Interface edits in a minibinder against CDP-diacylglycerol pyrophosphatase

The target is a CDP-diacylglycerol pyrophosphatase from Gammaproteobacteria, possibly a single domain of the protein. Its binding site is made up largely of loops and short stretches of helix.

Target sequence: MKRGTVFKLVGGGLVGLALLGAWQWRGNPDALWQIVSRQCVPNLQQQHTPSPCLAVDLDRGYTLLKDRNGPLQDLLIPVDKITGIEDAALGRDLLPHYFTQAWRHRSVLSDGLKKPIPDAFISVAINSRYGRTQNQLHLHIACLRADIFAVLTQLSSTLNEQWRVLPARLIGHTYSARTLTAADADALDPLVVLRAYVDAQGASMSQYSLLMAPRADGSFVLLTTHLALSELNLGSAEELQDRHCDLMTAR

Starting binder, 63 residues: MKDIKDFIELYRLIRLAKKGKIKDTEKIKKLAKKFQDNEEEINKAVDAARKDMAEKGEDFDDF

The predicted pose of the binder on its target:
């Protein structure tokens, strides 16, 4: 009996198929959209499970998905096809304020950790067109980096509702910041607030990224950085986040 | 884009540097001086750069 030949063929075939599958999955800019539109939403409607998403909210028009590159990062993803931060549909009355909804679902991180995470450690971010590889809008829910948390704590009293360029770079990149009151975070779309700033710069939303984080007084800080090749900067505010949440483990 | 091969290499190098896979950024800065932040040219080249990196097994980051 040729057991060695059979095992080699079977083993080689399974490895080959796994590599082909992984290679096919890699480099697909629509993979995230396909997960939402072909699995999560149909599964909820037909199978009464949001799998592989953690949740699907059809009434509000978004899903929650655990990031495979965790351990502590989750994504809020529209059910509608929205390419990214530059999509003209953003800010229209029929769409939710995705930053506000992502913040409301921040407990997804505590659930994943099995421990309560202080609100002060949590942030929501969107990358620019150049910082992302998926062409379905996704908001990153994750902890701040410990060094960024410390810097924002130090800078907090200098910030107000006018955008200003921060005096020091973050991760070697130039950031601008403003505050947003809790009432305004509910009433205003942070993406519309950013768009007004971007338009005033004579620039495109496609170059910009956004992070929202809470302040001690219950308001928020908005941070933005944009494409600047001279800074090696693709506009990826997710760089201010830490998927390991060292703020929780370094205590 | 007049020099799309150089842009693809620049984009690749920036993304690898963000992952900590490249420590020497002086080559990247020198290459970056060839390009202005021209959105229309960058948009046309980004999809090509993403496909090139995926074919090389170098882009794992989005989720």
């Amino acid at each position: 009996m040729k057991r060695g030949t059979v095992f080699k063929l079977v083993g080689g075939g399974l490895v080959g198929l796994a590599l082909l599958g992984a290679w096919q999955w890699r480099g697909n800019p629509d993979a995230l959209w396909q997960i939402v539109s072909r699995q999560c939403v149909p599964n909820l409607q037909q199978q009464h499970t949001p799998s592989p998403c953690l949740a699907v909210d059809l009434d509000r028009g978004y899903t929650l998905l655990k990031d495979r590159n965790g351990p502590l990062q989750d994504l809020l993803i529209p059910v509608d096809k929205i390419t990214g931060i530059e999509d003209a549909a953003l800010g229209r009355d029929l769409l939710p304020h995705y930053f506000t909804q992502a913040w409301r679902h921040r407990s997804v991180l505590s659930d994943g950790l099995k421990k309560p995470i202080p609100d002060a450690f949590i942030s929501v971010a969107i990358n620019s067109r150049y910082g992302r590889t998926q062409n379905q809008l996704h908001l990153h829910i994750a902890c701040l980096r410990a060094d960024i948390f410390a810097v924002l704590t130090q800078l907090s009293s200098t910030l107000n509702e006018q955008w200003r360029v921060l005096p020091a770079r973050l991760i070697g990149h130039t950031y601008s910041a403003r505050t947003l009151t809790a009432a305004d975070a509910d009433a205003l779309d942070p993406l519309v607030v950013l768009r007004a700033y971007v338009d005033a710069q004579g620039a495109s939303m496609s170059q910009y990224s956004l992070l929202m984080a809470p302040r001690a007084d219950g308001s928020f800080v908005l941070l933005t950085t944009h494409l600047a090749l001279s800074e090696l900067n693709l506009g990826s505010a997710e760089e201010l986040q830490d998927r390991h949440c060292d703020l929780m483990t370094a205590r | 884009m007049k020099d799309i091969k150089d842009f693809i290499e620049l984009y690749r190098l920036i993304r690898l540097a963000k992952k900590g896979k490249i420590k020497d950024t002086e080559k990247i800065k020198k290459l970056a001086k060839k390009f202005q932040d021209n959105e229309e040219e960058i948009n046309k080249a980004v999809d090509a750069a993403r496909k090139d990196m995926a074919e090389k097994g170098e882009d794992f980051d989005d989720f």

The binder's three helices face the target's R129 to Q134, S204 to Q207 and L227 to E239. Its C-terminal tail reaches the target's L32 and D67 to N69. All structures and outcomes here are model predictions, and none has been tested experimentally. Each trial edits the working design, the best binder so far, and is compared with it.

Trial 1. F60R+D62E alters the tail, where F60 has no persistent contact and D62 lies against the target's R132 and T133, hydrogen-bonding to T133 and Q134. The variant is predicted to be affinity-reducing and is set aside. R60 finds no lasting partner, while E62 loses the aspartate's contacts and sits near the target's E238. Trading hydrogen bonds for charge repulsion may explain the loss.

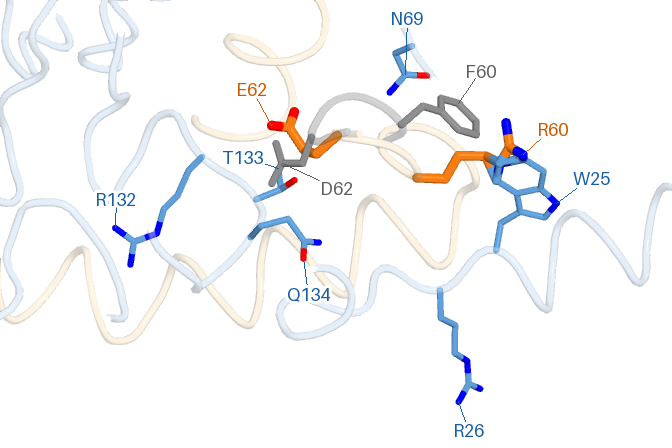
F60R+D62E near the target's N69, R132, T133 and Q134, with old side chains in gray, new ones in orange and target residues in blue. The close-ups each come from a single predicted structure, whose polar contacts are dashed; the discussion ignores those that don't recur across predictions.

Trial 2. K18E+N43S+F63A changes helix 1, helix 3 and the tail. K18 hydrogen-bonds to the target's S236, N43 bonds to its R129 and Y130, and F63 nestles among its A31, L32, I35, R68, L75 and Q134. The combination is a predicted winner for binding and becomes the working design. E18 only grazes the target, S43 keeps the R129 bond and Y130 contact, and A63 touches L32 and H138. The binder's E39 gains hydrogen bonds to the target's Y130 and Q207. A better-seated helix 3 may outweigh the lost contacts, but no single edit can be credited.

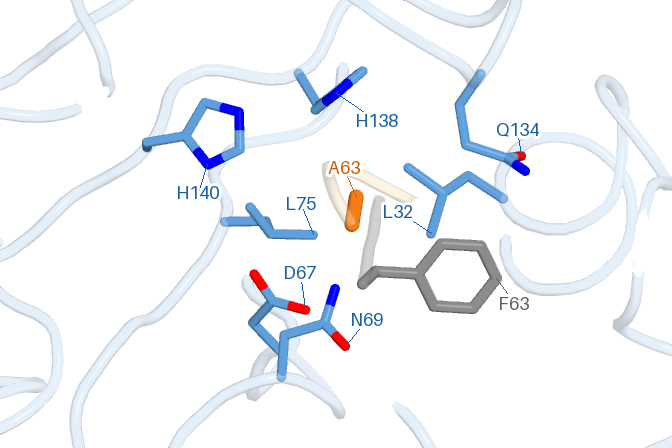
F63A beside the target's L32, L75, Q134 and H138.

Trial 3. R50K+F60Y replaces R50 in helix 3, which hydrogen-bonds to the backbone of the target's R129 and R132, and F60, which brushes its T133. With these edits predicted binding goes up, and both are carried forward. K50 keeps the backbone bonds despite the nearby positive charge of R132, and Y60 rests against N69. The binder's Y11 regains a bond to the target's Y130 backbone, and its D61 gains one to Q134. These added contacts may account for the improvement.

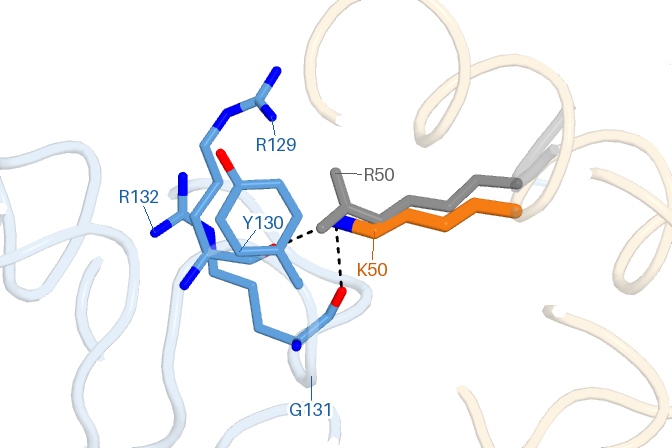
R50K beside the target's R129 to R132.

Trial 4. I28T+K29L changes neighboring helix 2 residues that both lean on the target's L232. The pair probably leaves the binder binding about as tightly and is not kept. T28 and L29 both still meet L232, which suggests that this contact tolerates some variety in side chain.

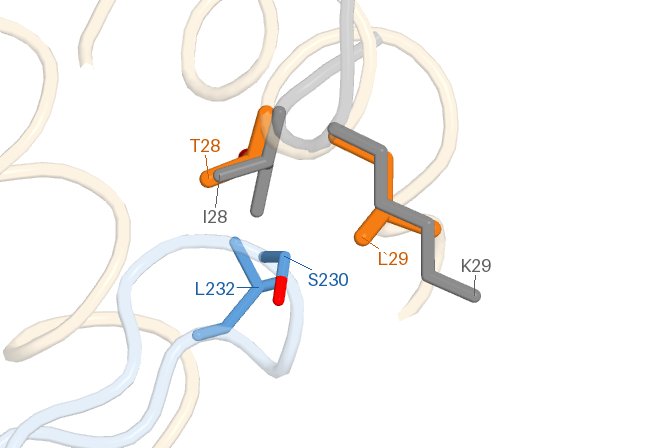
I28T+K29L near the target's S230 and L232.

Trial 5. I42V+S43L falls in helix 3, where I42 contacts the target's Y130, L227 and L229, and S43 adjoins Y130. The variant is predicted to be strongly affinity-reducing and is dropped. L43 still touches Y130, but V42 retains only L229, and the binder's D37 loses its hold on the target's A228 and L229. Valine may be too short to fill this hydrophobic patch, although the bulkier L43 could also contribute.

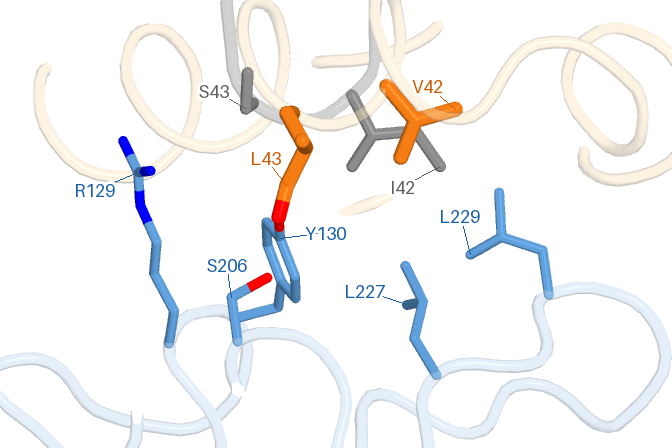
I42V+S43L among the target's Y130, L227 and L229.

Trial 6. S43G+D61K removes the serine next to the target's Y130 and the tail aspartate that hydrogen-bonds to its N69 and Q134. The pair is a heavy loser for predicted binding and is discarded. Both new residues make only glancing contacts, and the binder's D37 and E39 also lose bonds to the target. Glycine may loosen helix 3, while lysine cannot accept hydrogen bonds through its side chain as aspartate does.

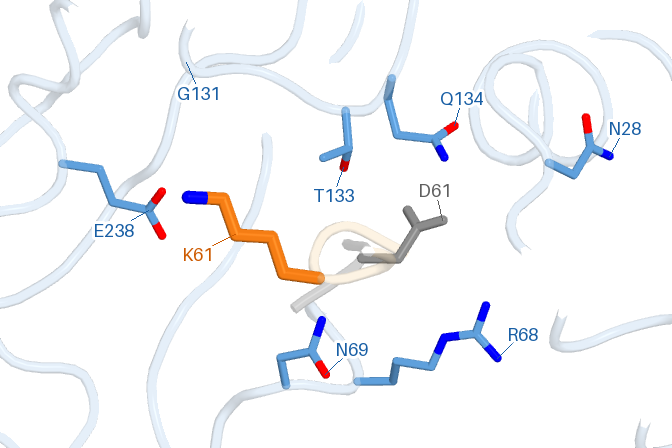
D61K near the target's N69, T133, Q134 and E238.

Trial 7. I42V+D62N again shortens I42 at the target's Y130, L227 and L229. It also neutralizes D62, which now hydrogen-bonds to the target's H138 and lies by its acidic D67 and E238. Predicted binding goes down, so the working design stands. V42 and N62 hardly engage the target. Any relief of charge repulsion seems insufficient to offset the lost packing and H138 bond.

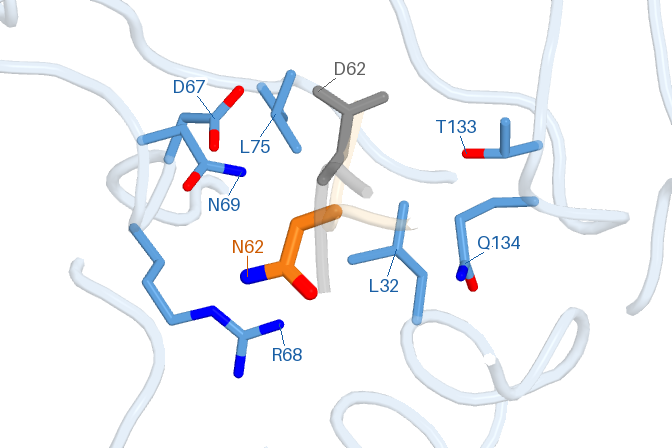
D62N near the target's D67, R68, N69 and Q134.

Trial 8. K51M+A63W replaces K51 in helix 3, which has no regular partner, and A63, which touches the target's A31, L32 and Q134. The binder is expected to bind about as tightly as before, and neither edit is retained. M51 reaches the target's G27, while W63 adds I35 and R68, including a backbone hydrogen bond to R68. However, the binder's Y60 loses its contact with N69 and its D61 the bond to Q134, so gains and losses may cancel.

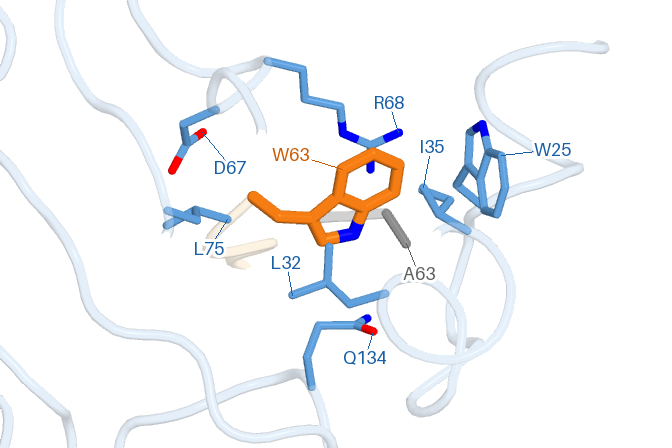
A63W near the target's L32, I35, R68 and Q134, with the old binder laid onto the new pose.

Trial 9. E18L+E39M+A54P changes E18, close to the target's like-charged E239; E39, hydrogen-bonded to its Y130, S206 and Q207; and A54, which skims its R26 and G27. The variant is predicted to reduce affinity sharply and is rejected. It cannot be placed reliably on the target, so its contacts are unknown. Methionine cannot reproduce the glutamate's bonds and proline may disrupt helix 3, making either a plausible cause.

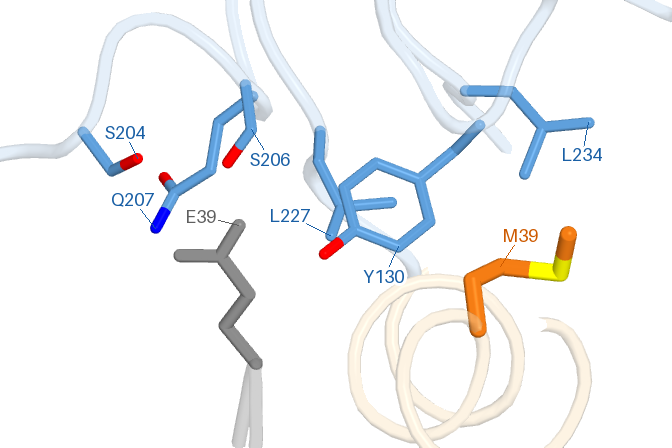
E39M near the target's Y130, S206 and Q207, with the variant laid onto the earlier design's pose.

Trial 10. K29A+Y60F trims the lysine lying against the target's L232 and restores phenylalanine where Y60 meets its N69. This pair is a winner for predicted binding and forms the new working design. A29 has little contact with L232, F60 bonds to N69 through its own backbone, and the binder's E18 gains a hydrogen bond to the target's S236. The new bonds may help, but neither uses an edited side chain, so the cause is uncertain.

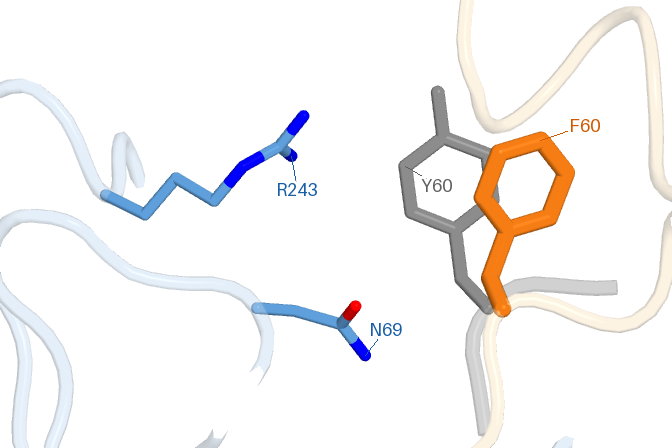
Y60F near the target's N69 and R243.

Trial 11. R15D+S43G changes R15 in helix 1, which lies along the target's L234, and S43, now only lightly touching its R129 and Y130. Predicted binding falls steeply, and the edits are dropped. No dependable binding arrangement emerges. Aspartate lacks arginine's long aliphatic stem for covering a leucine, and glycine may again destabilize helix 3.

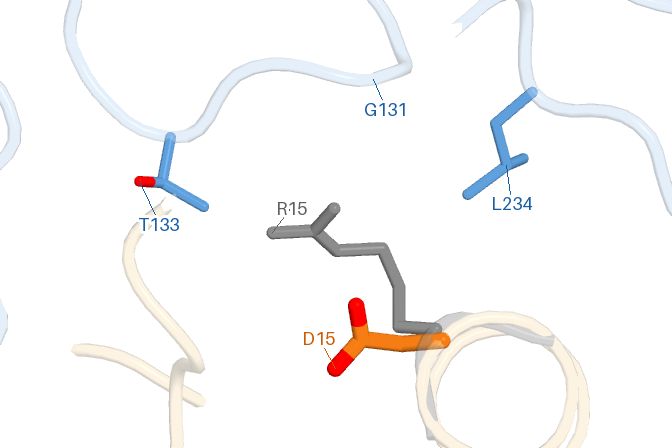
R15D near the target's G131, T133 and L234.

Trial 12. A32R+K50R enlarges A32 in helix 2, just within reach of the target's L229 and L232, and reverts K50, bonded to the backbone of its R129 and R132. The pair probably leaves the binder binding much less tightly and is not adopted. R32 contacts L229, S230 and L232, and R50 adds a bond to the Y130 backbone, but the binder's E18 and F60 lose their hydrogen bonds. Earlier designs accommodated R50, so a bulky charge against the target's leucines is the likelier, though unisolated, cause.

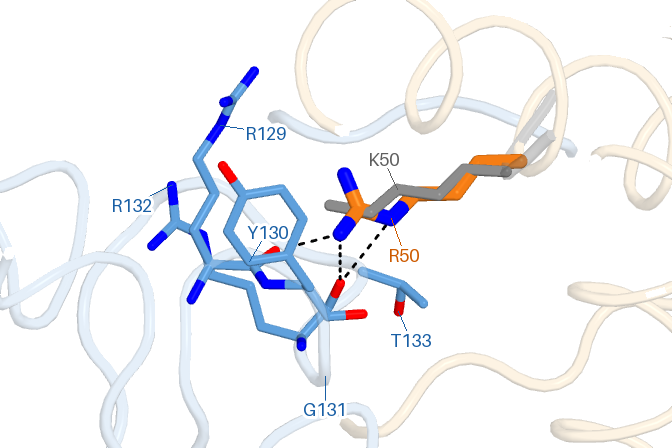
K50R beside the target's R129, Y130 and R132.

Trial 13. F60L+D61G edits tail residues whose backbones both bond to the target's N69; D61 also bonds to its T133 and Q134. The variant is computed to be affinity-reducing and is set aside. L60 merely brushes R68, and G61 makes backbone bonds to R68 and N69 only. Losing the T133 and Q134 bonds while making the tail more flexible may explain the decline.

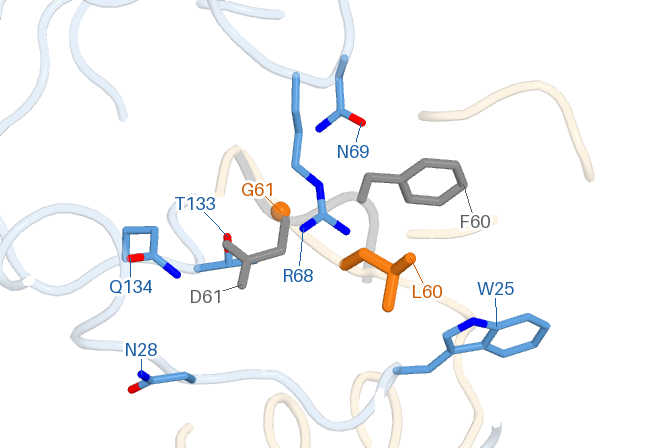
F60L+D61G near the target's R68, N69, T133 and Q134.

Trial 14. I42T+D62N places threonine where I42 meets the target's Y130, L227 and L229, and asparagine where D62 lies against its D67. The pair is predicted to be a major loser for binding and is discarded. T42 no longer reaches L229, N62 scarcely touches T133, and the binder's E39 parts from the target's Y130. A smaller, polar residue probably suits the hydrophobic patch poorly, though N62 may share responsibility.

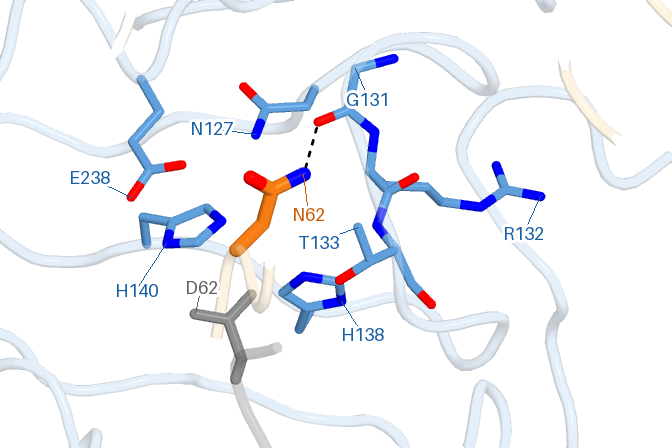
D62N near the target's T133, H138 and E238, with the old binder laid onto the new pose.

Trial 15. Q36Y+V46T changes Q36, a loop residue grazing the target's L229, and V46 in helix 3, which rests on its Y130. Predicted binding drops substantially, leaving the working design in place. Y36 makes no lasting contact, and T46 still meets Y130, but the binder's D37 loses the target's A228 and L229. Tyrosine may disturb the loop, or threonine's hydroxyl may sit poorly against the aromatic ring.

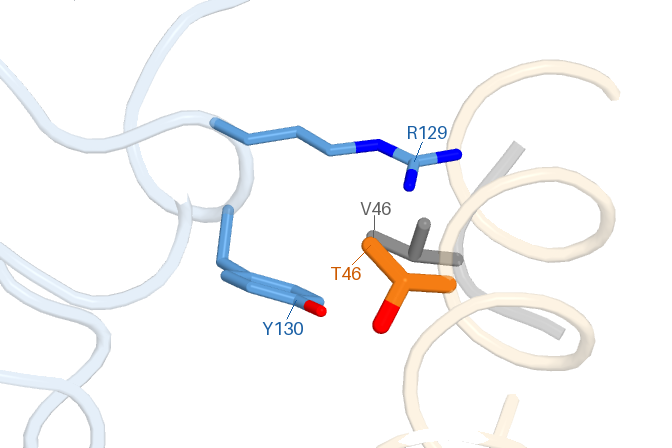
V46T beside the target's R129 and Y130.

Trial 16. A29E+E39L replaces A29, at the edge of the target's L232, and E39, bonded to its Y130, S206 and Q207. The binder is expected to bind far less tightly, and the edits are not kept. E29 has no stable partner, and L39 keeps only a packing contact with Q207. The likely cost is the hydrogen-bond network, which leucine cannot form.

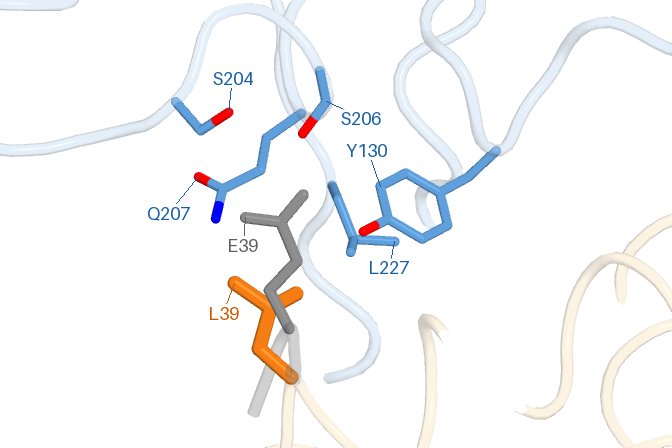
E39L among the target's Y130, S206 and Q207.

Trial 17. Y11P+I14V+K19G alters helix 1. Y11 bonds to the target's Y130 backbone and touches L234, I14 contacts its L232 and L234, and K19 forms a salt bridge with its E238. The variant is predicted to be severely affinity-reducing and is rejected. Its position on the target is unresolved. Proline and glycine may undermine the helix as well as remove these interactions.

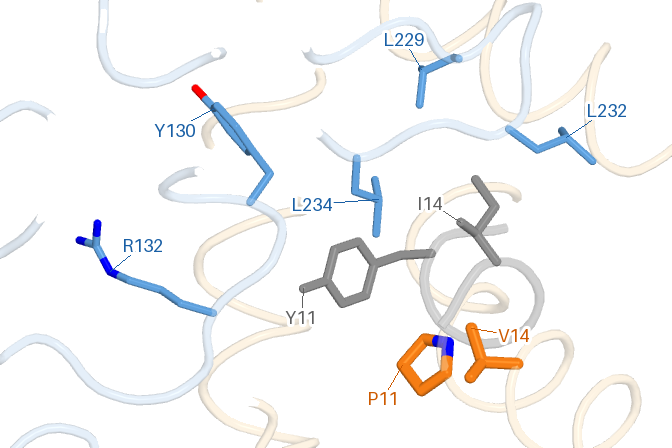
Y11P+I14V near the target's Y130, L232 and L234, with the variant laid onto the earlier design's pose.

Trial 18. E39Y+F60M replaces the glutamate bonded to the target's Y130, S206 and Q207, and the phenylalanine whose backbone bonds to its N69. The pair is a predicted loser for binding and is not carried forward. M60 preserves the N69 bond. Y39 contacts Q207 and L227 and bonds to the L227 backbone, but the glutamate's network is gone, as is the grip of the binder's D37 on L229. Tyrosine appears to be an incomplete substitute.

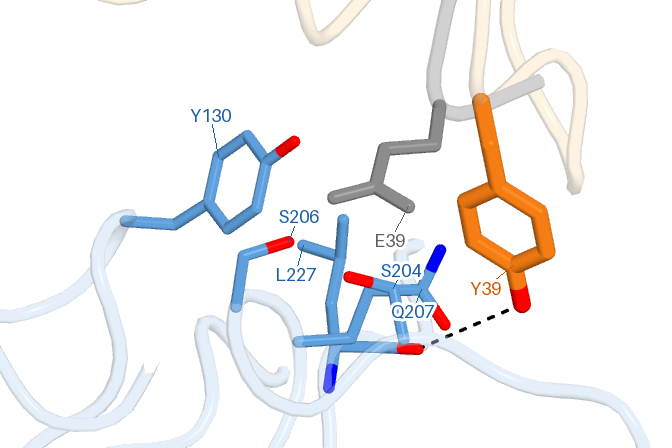
E39Y near the target's Y130, S206, Q207 and L227.

The best design overall comes from trial 10 and differs from the start by K18E+K29A+N43S+R50K+F63A. It is predicted to bind far better than the starting binder, with a confidently modelled interface.

Final sequence: MKDIKDFIELYRLIRLAEKGKIKDTEKIAKLAKKFQDNEEEISKAVDAAKKDMAEKGEDFDDA

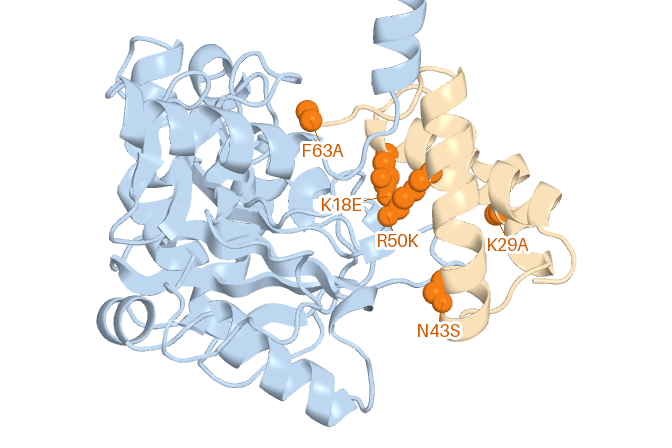
The final complex, with the target in pale blue, the binder in pale orange and side chains that differ from the start as orange spheres.

Because every trial combines edits, preferences at individual positions remain inferences. The predictions favor a binder that surrounds the target's Y130 with hydrophobic I42 and V46 and a hydrogen-bonding E39, which also reaches the target's S206 and Q207. The binder's D37 holds the target's L229 backbone, its D47 pairs with R129, and its K50 bonds to the nearby backbone. The target's L232 and L234 are covered by the nonpolar surfaces of the binder's Y11, I14, R15, T25 and I28, while the binder's E18 and K19 engage S236 and E238. In the tail, the predictions favor keeping D61 and D62, whereas alanine suffices at binder positions 29 and 63. They disfavor smaller or polar residues at 42, loss of the glutamate at 39, a bulky charge at 32, and glycine or proline within the helices.